How does a protein hold on to a surface where lysines and arginines stand among nonpolar side chains? Charged groups need partners to make up for the water they lose, while nonpolar ones need a close fit. That is the problem posed by a largely helical site on a DUF732 domain-containing protein from Streptosporangiales.

The target's sequence is: MLGATACGSEGGTSASSARPSKSSSAQAPKREAPIETGIPPSPGARARAAYLAALQAIDPEIVHGKPDKAIDRGRNQCTSVKSRPGDRAYLLKTTNIRFTAPGHSQGFGAAKAQRILKAVRAYICPTY

The binder is a nanobody, which starts as: QVQLQESGGGLEQPGGSLRLSCATSGVISSILAVGWYRQAPGKQRELVATFDIAGNTNYADFVEGRFTISRDNAKNTVYLQMNGLRPEDTAVYYCHAATDSGGSDEPLHYWGQGTQVTVSS

Backbone model:
Amino acid sequence: MLGATACGSEGGTSASSARPSKSSSAQAPKREAPIETGIPPSPGARARAAYLAALQAIDPEIVHGKPDKAIDRGRNQCTSVKSRPGDRAYLLKTTNIRFTAPGHSQGFGAAKAQRILKAVRAYICPTY
Amino acid sequence: QVQLQESGGGLEQPGGSLRLSCATSGVISSILAVGWYRQAPGKQRELVATFDIAGNTNYADFVEGRFTISRDNAKNTVYLQMNGLRPEDTAVYYCHAATDSGGSDEPLHYWGQGTQVTVSS
Repeated sequence: MLGATACGSEGGTSASSARPSKSSSAQAPKREAPIETGIPPSPGARARAAYLAALQAIDPEIVHGKPDKAIDRGRNQCTSVKSRPGDRAYLLKTTNIRFTAPGHSQGFGAAKAQRILKAVRAYICPTY
Repeated sequence: QVQLQESGGGLEQPGGSLRLSCATSGVISSILAVGWYRQAPGKQRELVATFDIAGNTNYADFVEGRFTISRDNAKNTVYLQMNGLRPEDTAVYYCHAATDSGGSDEPLHYWGQGTQVTVSS
């Protein structure tokens, strides 16, 4: 929310004086940059395979035959990891909300959500 | 706690359109996700479309671009615009909210009463 009332030092306009000089080398091949909303790019083939295998080991219904959706759910969960990386209860709740399946409209429960979140952090957004 | 009130269901022809509304009230700041599910007779309740607090949307594959979730924050209302309706879209459509329960590791879930959508062949 732009212009949503700076309130003190916390909600004030950020003084991020973004004067970082960008010396991106034009020789580097094209790189998929992170999306500005905190959604990371799709993982490479090895990370993708490891992620899907981890989810399968937790409960096969998590992927339920839709691996691209499972990747997208993980990428979306990374936005919560970026915004509150140390807030375990929040991250478990948001994981449980995002990872649903037929017959699991309320998620898989906190215990499985913890294991799902670990896989997301390991393979989808390891640098967050 | 959160209250959800659905409206906008009804009978429609194949190819027709309906707009469902879900008015939200109560502790709205606790909502982490809000959206629409449906349940046809003899089937499990299934996701149709959701928003989360970061504004990410998720659509079920069967939507195929025909439905659009939107919201009006001034009215605390979430909408589902349903175009290109098919007989297989016949179901009870439920508004759903998942909320932050404070220090708990589990969200709280709230469901509306459901609104019937019927698409006759």

Residues are numbered straight along each chain, not by an antibody scheme. Every structure and every effect on binding here is computed, not measured. Each round alters the best design so far, the reference, and is judged against it.

How would you describe the impact of Ala54→Asp, in the binder's CDR2? Negative, by prediction. Alanine only grazes the target's Thr79 and Arg98, whereas aspartate pairs with Arg98 and touches Asn76. But the binder's Asp52 loses its own salt bridge to that arginine, and Asn56 and Tyr59 lose their contacts. Although the binder's Ile53 gains some packing, the new acid seems to displace an existing partner at a net cost.

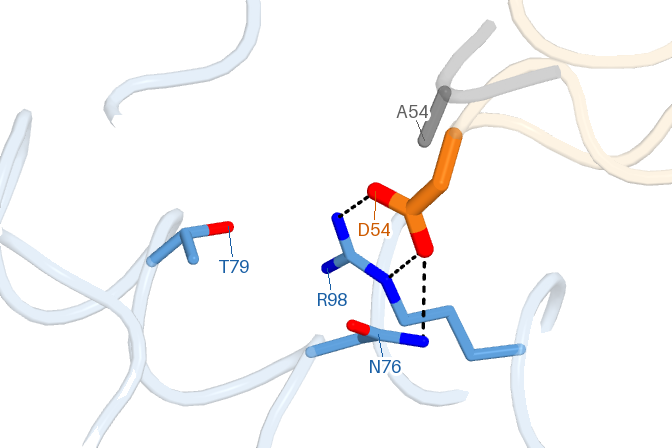
Ala54→Asp beside the target's Asn76, Thr79 and Arg98, with the old side chain gray, the new one orange and target residues blue. Here and below, any dashes link polar atoms that lie close in one sampled model; the text follows the consensus of the predictions, so the two can differ.

Would you expect Ala33→Leu, in CDR1, to help the binder engage? No, it is predicted to hinder engagement severely. Alanine just brushes the target's Ile97, a natural partner for leucine, yet the variant finds no reliable placement. There are no new contacts to explain why.

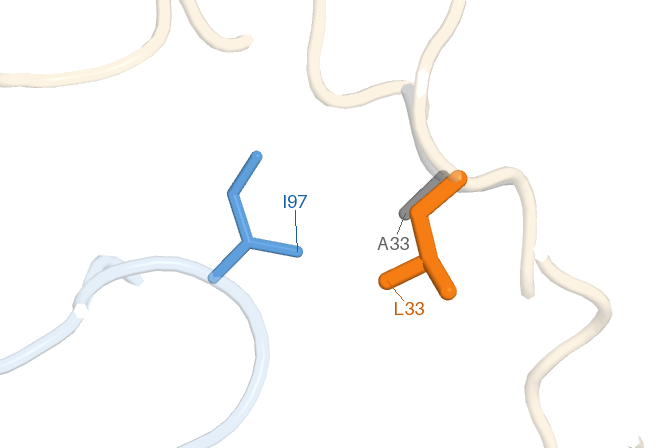
Ala33→Leu on the reference pose, near the target's Ile97.

Is a variant with Thr57→Asn in CDR2 and Glu106→Arg in CDR3 worse than the reference? Yes, far worse in the prediction. Thr57 has no lasting target contact, but Glu106 hydrogen bonds to the target's Asn96 and Ala110 backbone and lies against Gly109 and Ala110. The variant has no dependable pose. Reversing a charge beside a basic surface is a plausible cause, though either substitution could be responsible.

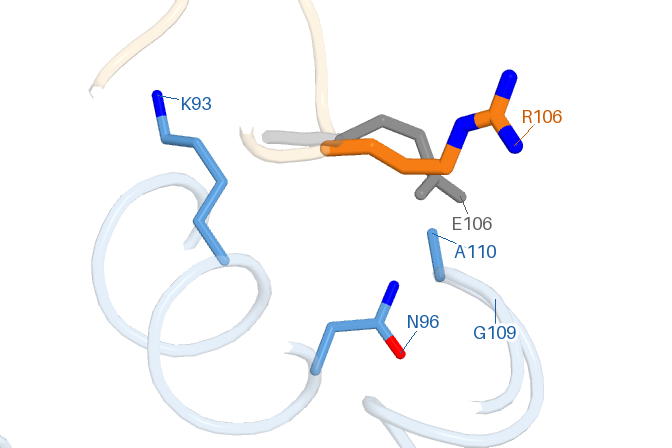
Glu106→Arg on the reference pose, with the target's Lys93, Asn96, Gly109 and Ala110.

What impact does Ser104→Ile have in CDR3? Strongly negative, the prediction says. Ser104 hydrogen bonds to the target's Lys93 through its backbone, which isoleucine could do in principle, but no convincing complex emerges. A bulky, branched side chain may keep the loop from taking the necessary shape.

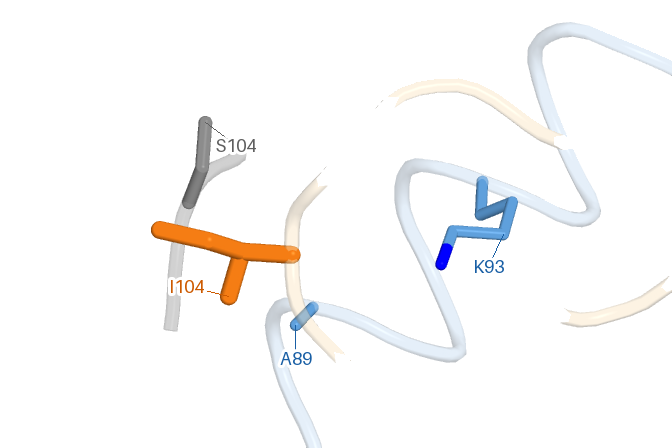
Ser104→Ile near the target's Ala89 and Lys93.

Should Glu106→Tyr help the binder engage? No, predicted engagement falls sharply. Glutamate's hydrogen bonds to the target's Asn96 and Ala110 give way to an uncertain pose. A backbone NH at the start of a helix, where Ala110 sits, often welcomes a carboxylate, and a large neutral ring is probably a poor substitute.

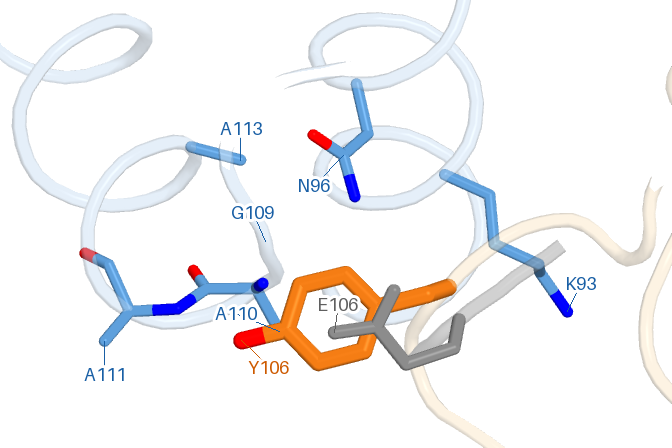
Glu106→Tyr on the reference pose, among target residues including Lys93, Asn96, Gly109 and Ala110.

Does combining Asp52→Glu in CDR2 with Asp105→Trp in CDR3 make a worse binder? Yes, the computed binding is worse. Glu52 keeps the salt bridge to the target's Arg98. Trp105 rests against the target's Ala89 and Leu92 but gives up aspartate's salt bridge to Arg88, and the binder's Glu106 loses its hold on Gly109 and Ala110. The losses cluster around the tryptophan, although neither substitution is tested alone.

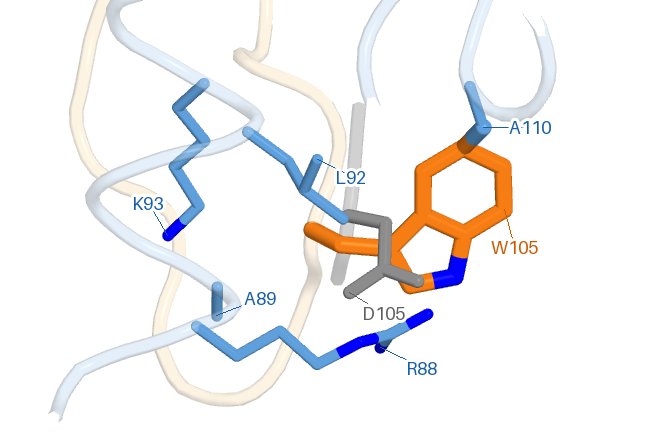
Asp105→Trp with the target's Arg88, Ala89, Leu92, Lys93 and Ala110.

How would you rate Ser104→Lys together with His109→Leu, both in CDR3? As very damaging to predicted binding. The reference has Ser104's backbone bonded to the target's Lys93 and His109 against the target's Gln106, while the variant cannot be placed with confidence. A lysine next to Lys93 might be repelled, and leucine offers glutamine no polar partner, but we cannot separate the two effects.

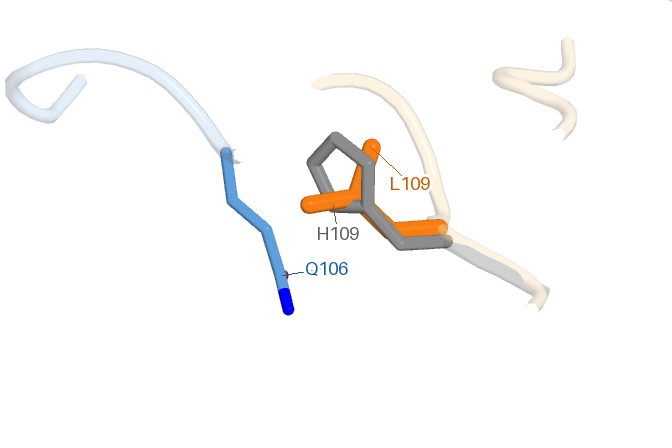
His109→Leu on the reference pose, beside the target's Gln106.

Would you expect the conservative Glu106→Asp to help? No, it is predicted to hinder engagement. Aspartate keeps the hydrogen bond to the target's Ala110 backbone but loses the bond to Asn96 and the packing against Gly109 and Ala110. It fares better than tyrosine, which suggests that the carboxylate matters, and that glutamate's extra carbon lets it reach both partners.

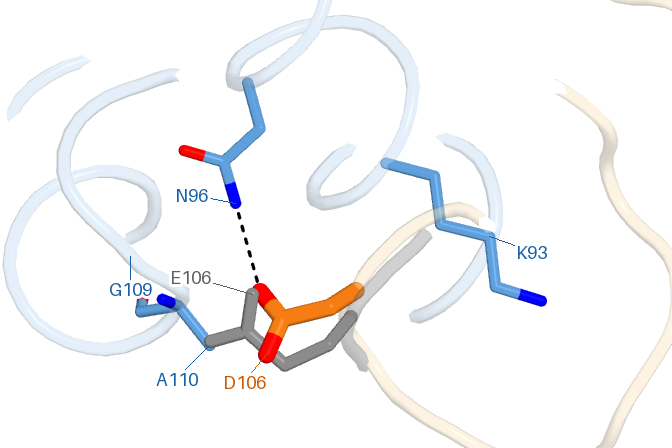
Glu106→Asp with the target's Lys93, Asn96, Gly109 and Ala110.

Is the variant carrying Leu32→Ser in CDR1 and Gly103→Asn in CDR3 worse than the reference? Yes, by a wide predicted margin. Leu32 leans on the target's Ile97, Gly103 has no consistent contact, and the variant settles into no trustworthy pose. Serine removes nonpolar surface, and replacing glycine restricts a loop, so either could contribute.

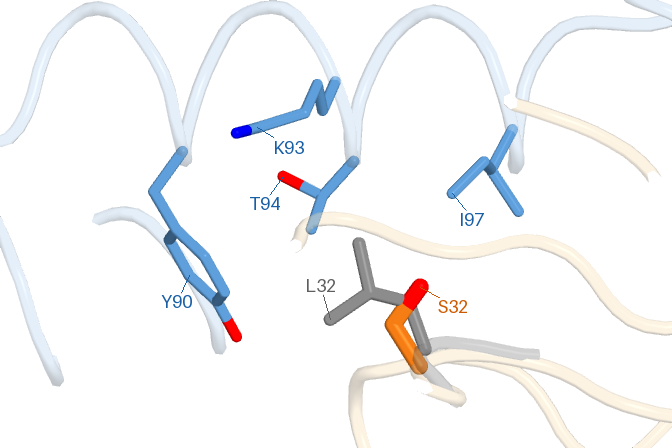
Leu32→Ser on the reference pose, near the target's Tyr90, Lys93, Thr94 and Ile97.

What is the impact of Thr57→Lys by itself? Heavily negative, as modelled. Threonine makes no regular contact with the target, yet with lysine the pose becomes unreliable. The contacts do not explain this, and it warns us against blaming the earlier Thr57→Asn and Glu106→Arg result on arginine alone.

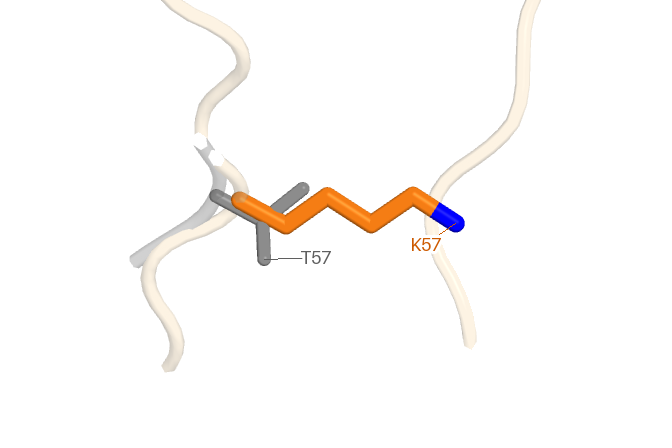
Thr57→Lys on the reference pose, with no target residue close enough to draw.

Would Ala33→Leu help engagement when paired with Asn56→Phe in CDR2? Yes, the pair is predicted to help, and it becomes the reference. Asn56 touches only the target's Asn76, whereas the phenylalanine ring spans Ile39, Asn76 and Thr79. Leu33 now sits against the target's Ile97, while the binder's Leu32 and Ala98 leave that residue and Glu106 leaves the target's Gly109. Since Leu33 alone does badly, the ring's broader packing probably drives the gain, though Phe56 is never tried without a change at 33.

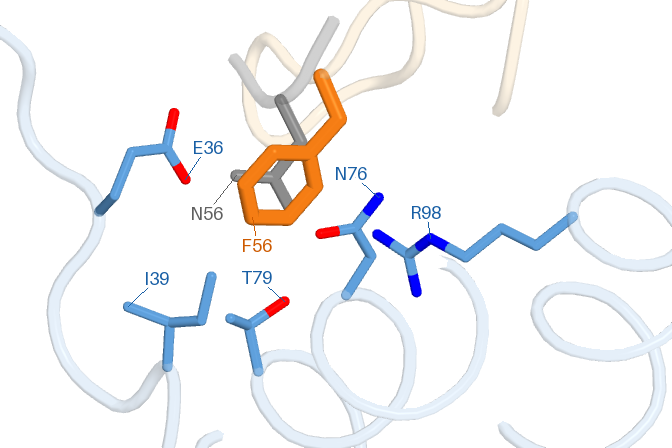
Asn56→Phe with the target's Glu36, Ile39, Asn76, Thr79 and Arg98.

Is a Leu33→Lys variant worse than this new reference? No, its predicted binding is better, and it is carried forward with Phe56. Lysine still lies along the target's Ile97 and adds a hydrogen bond to that residue's backbone. Its hydrocarbon stem can apparently do leucine's job while its amine reaches a carbonyl, so even a basic site can accommodate a well-placed positive charge.

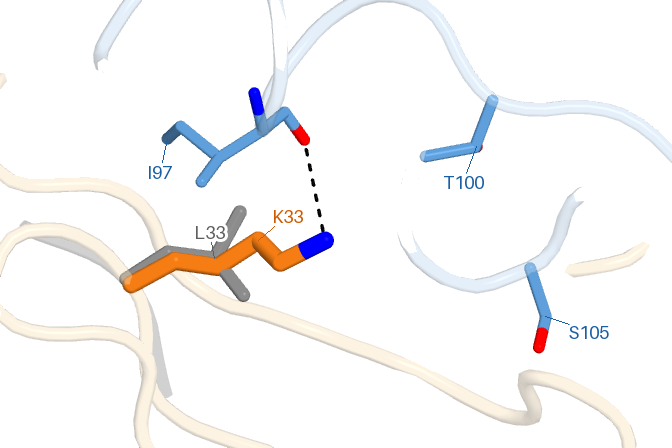
Leu33→Lys with the target's Ile97, Thr100 and Ser105.

How would you describe the effect of Phe56→Tyr? Strongly negative, according to the prediction. Both rings meet the target's Ile39, Asn76 and Thr79, so the contacts do not account for the difference. The added hydroxyl may be crowded, or may lose water without finding a partner, but that is conjecture.

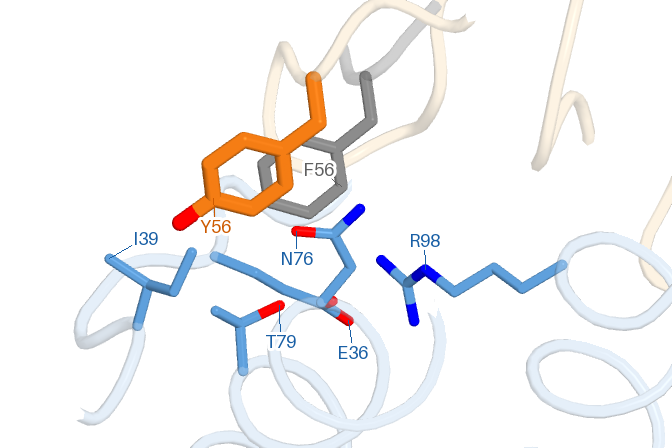
Phe56→Tyr with the target's Glu36, Ile39, Asn76, Thr79 and Arg98.

Should Leu32→Arg together with Asp105→Glu help the binder engage? No, modelled engagement is much poorer. In the current reference, Leu32 nestles against the target's Tyr90 and Lys93, while Asp105 pairs with Arg88 and touches Leu92. The variant adopts a different pose in which neither new residue keeps a stable contact. Arginine beside Lys93 looks unfavorable, but the longer acid may share the blame.

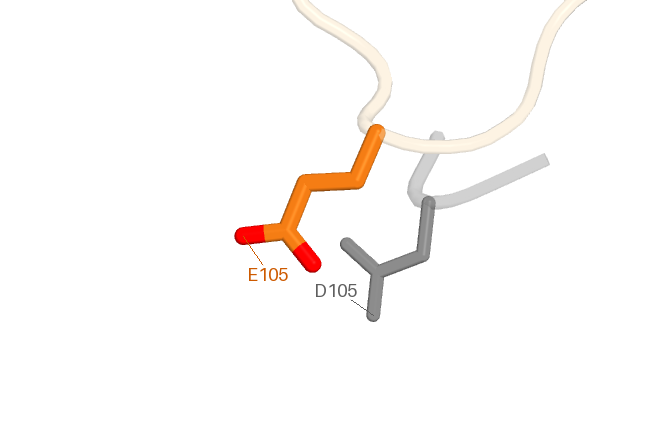
Asp105→Glu, with the old binder laid onto the new pose and no target residue close enough to draw.

Does Ile53→Val, in CDR2, make the binder worse? No, it is predicted to be better, and Val53 joins Lys33 and Phe56 in the reference. Isoleucine and valine both merely skim the target's Tyr90 and Arg98, so no new contact explains the gain. Perhaps one carbon fewer lets the neighboring residues settle more comfortably.

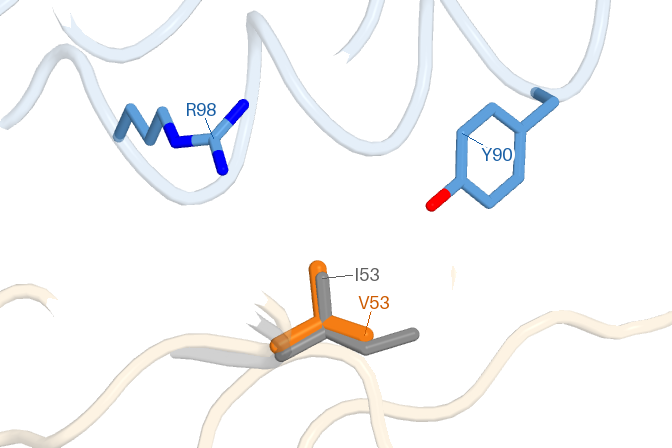
Ile53→Val near the target's Tyr90 and Arg98.

What impact would you assign to Leu32→Gly? A large negative one, in predicted terms. Removing the side chain takes away the surface that meets the target's Tyr90 and Lys93, and no credible pose remains. Glycine may also loosen CDR1. This substitution stands alone, so it shows more directly than the serine and arginine variants that the prediction depends on this position.

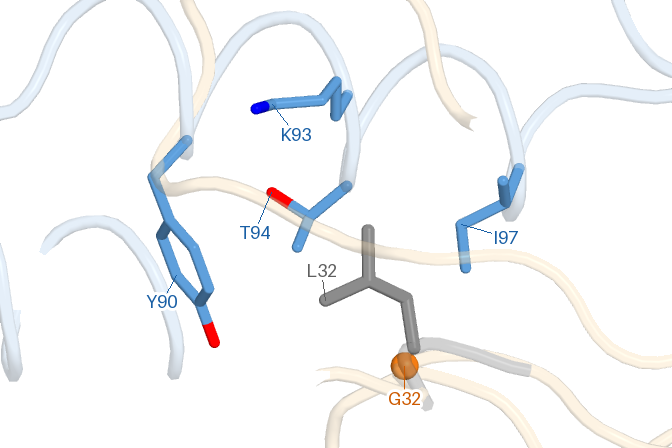
Leu32→Gly on the reference pose, near the target's Tyr90, Lys93, Thr94 and Ile97.

Would you expect Ser104→Glu with His109→Thr to aid engagement? No, the prediction has them hindering it greatly. Ser104's backbone bond to the target's Lys93 disappears, as do His109's hydrogen bond and packing with the target's Gln106. The pose shifts, pulling the binder's Phe56 off Ile39 and Thr79 and its Asn58 off Lys69. Variants with nonpolar, positive and negative residues at 104 all suffer, which hints at a size limit, though only isoleucine is tested alone.

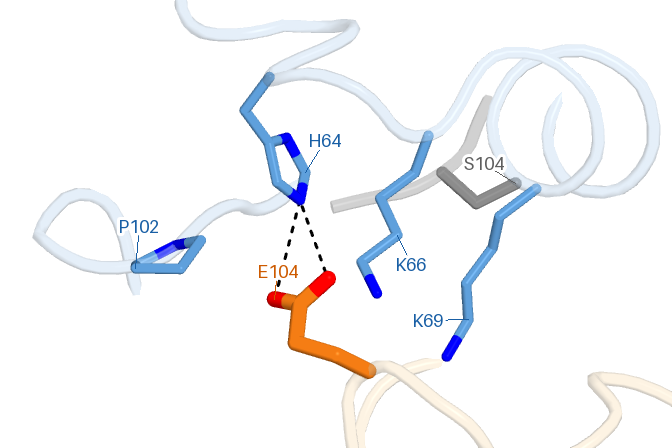
Ser104→Glu, with the old binder laid onto the new pose, and the target's His64, Lys66, Lys69 and Pro102.

Is an Asp100→Leu variant, changed in CDR3, worse than the reference? Yes, its predicted binding is worse. Aspartate forms a salt bridge with the target's Lys93, whereas leucine rests on Tyr90. The pose moves and the binder's Leu32 loses its own contact with Tyr90, so the variant seems to spend a charge pair merely to exchange one leucine contact for another.

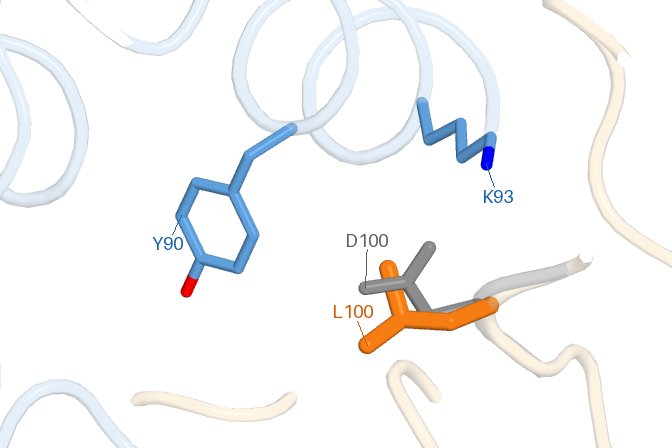
Asp100→Leu, with the old binder laid onto the new pose, beside the target's Tyr90 and Lys93.

The best design overall therefore carries Ala33→Lys, Ile53→Val and Asn56→Phe. It is predicted to bind far better than the starting nanobody, with a confidently modelled interface.

Its sequence is: QVQLQESGGGLEQPGGSLRLSCATSGVISSILKVGWYRQAPGKQRELVATFDVAGFTNYADFVEGRFTISRDNAKNTVYLQMNGLRPEDTAVYYCHAATDSGGSDEPLHYWGQGTQVTVSS

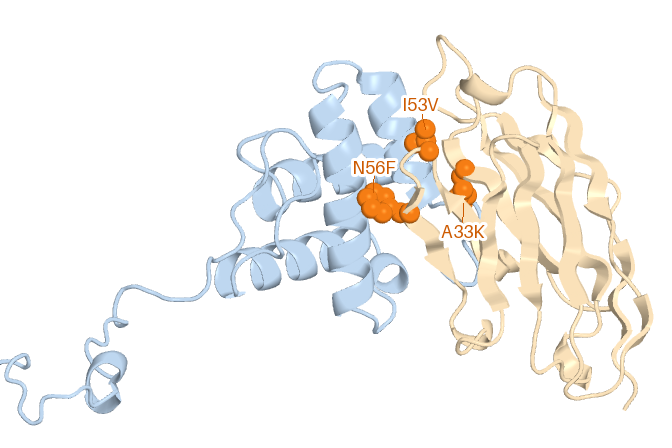
The final complex, with the target pale blue, the binder pale orange and the side chains that differ from the start as orange spheres.

So what does this target want from a binder? The predictions favor acids matched to its basic residues: the binder's Asp52 to Arg98, Asp100 to Lys93, Asp105 to Arg88, and the untested framework Asp61 to Lys66 and Lys69. At binder position 106 they favor glutamate, long enough to reach both the target's Asn96 and the Ala110 backbone.

Between the charges, they favor closely fitted side chains on the binder: leucine at 32 against Tyr90 and Lys93, phenylalanine at 56 across Ile39, Asn76 and Thr79, and valine at 53. With Phe56 present, they favor lysine at 33, which offers the target's Ile97 both packing and a hydrogen bond. Ser104, Thr57 and His109 are best kept, although the histidine is only ever changed in combination.

The predictions discourage a second acid competing for the target's Arg98, trading salt bridges for nonpolar bulk, enlarging binder residue 104, stripping the side chain from 32, and adding a hydroxyl to the ring at 56.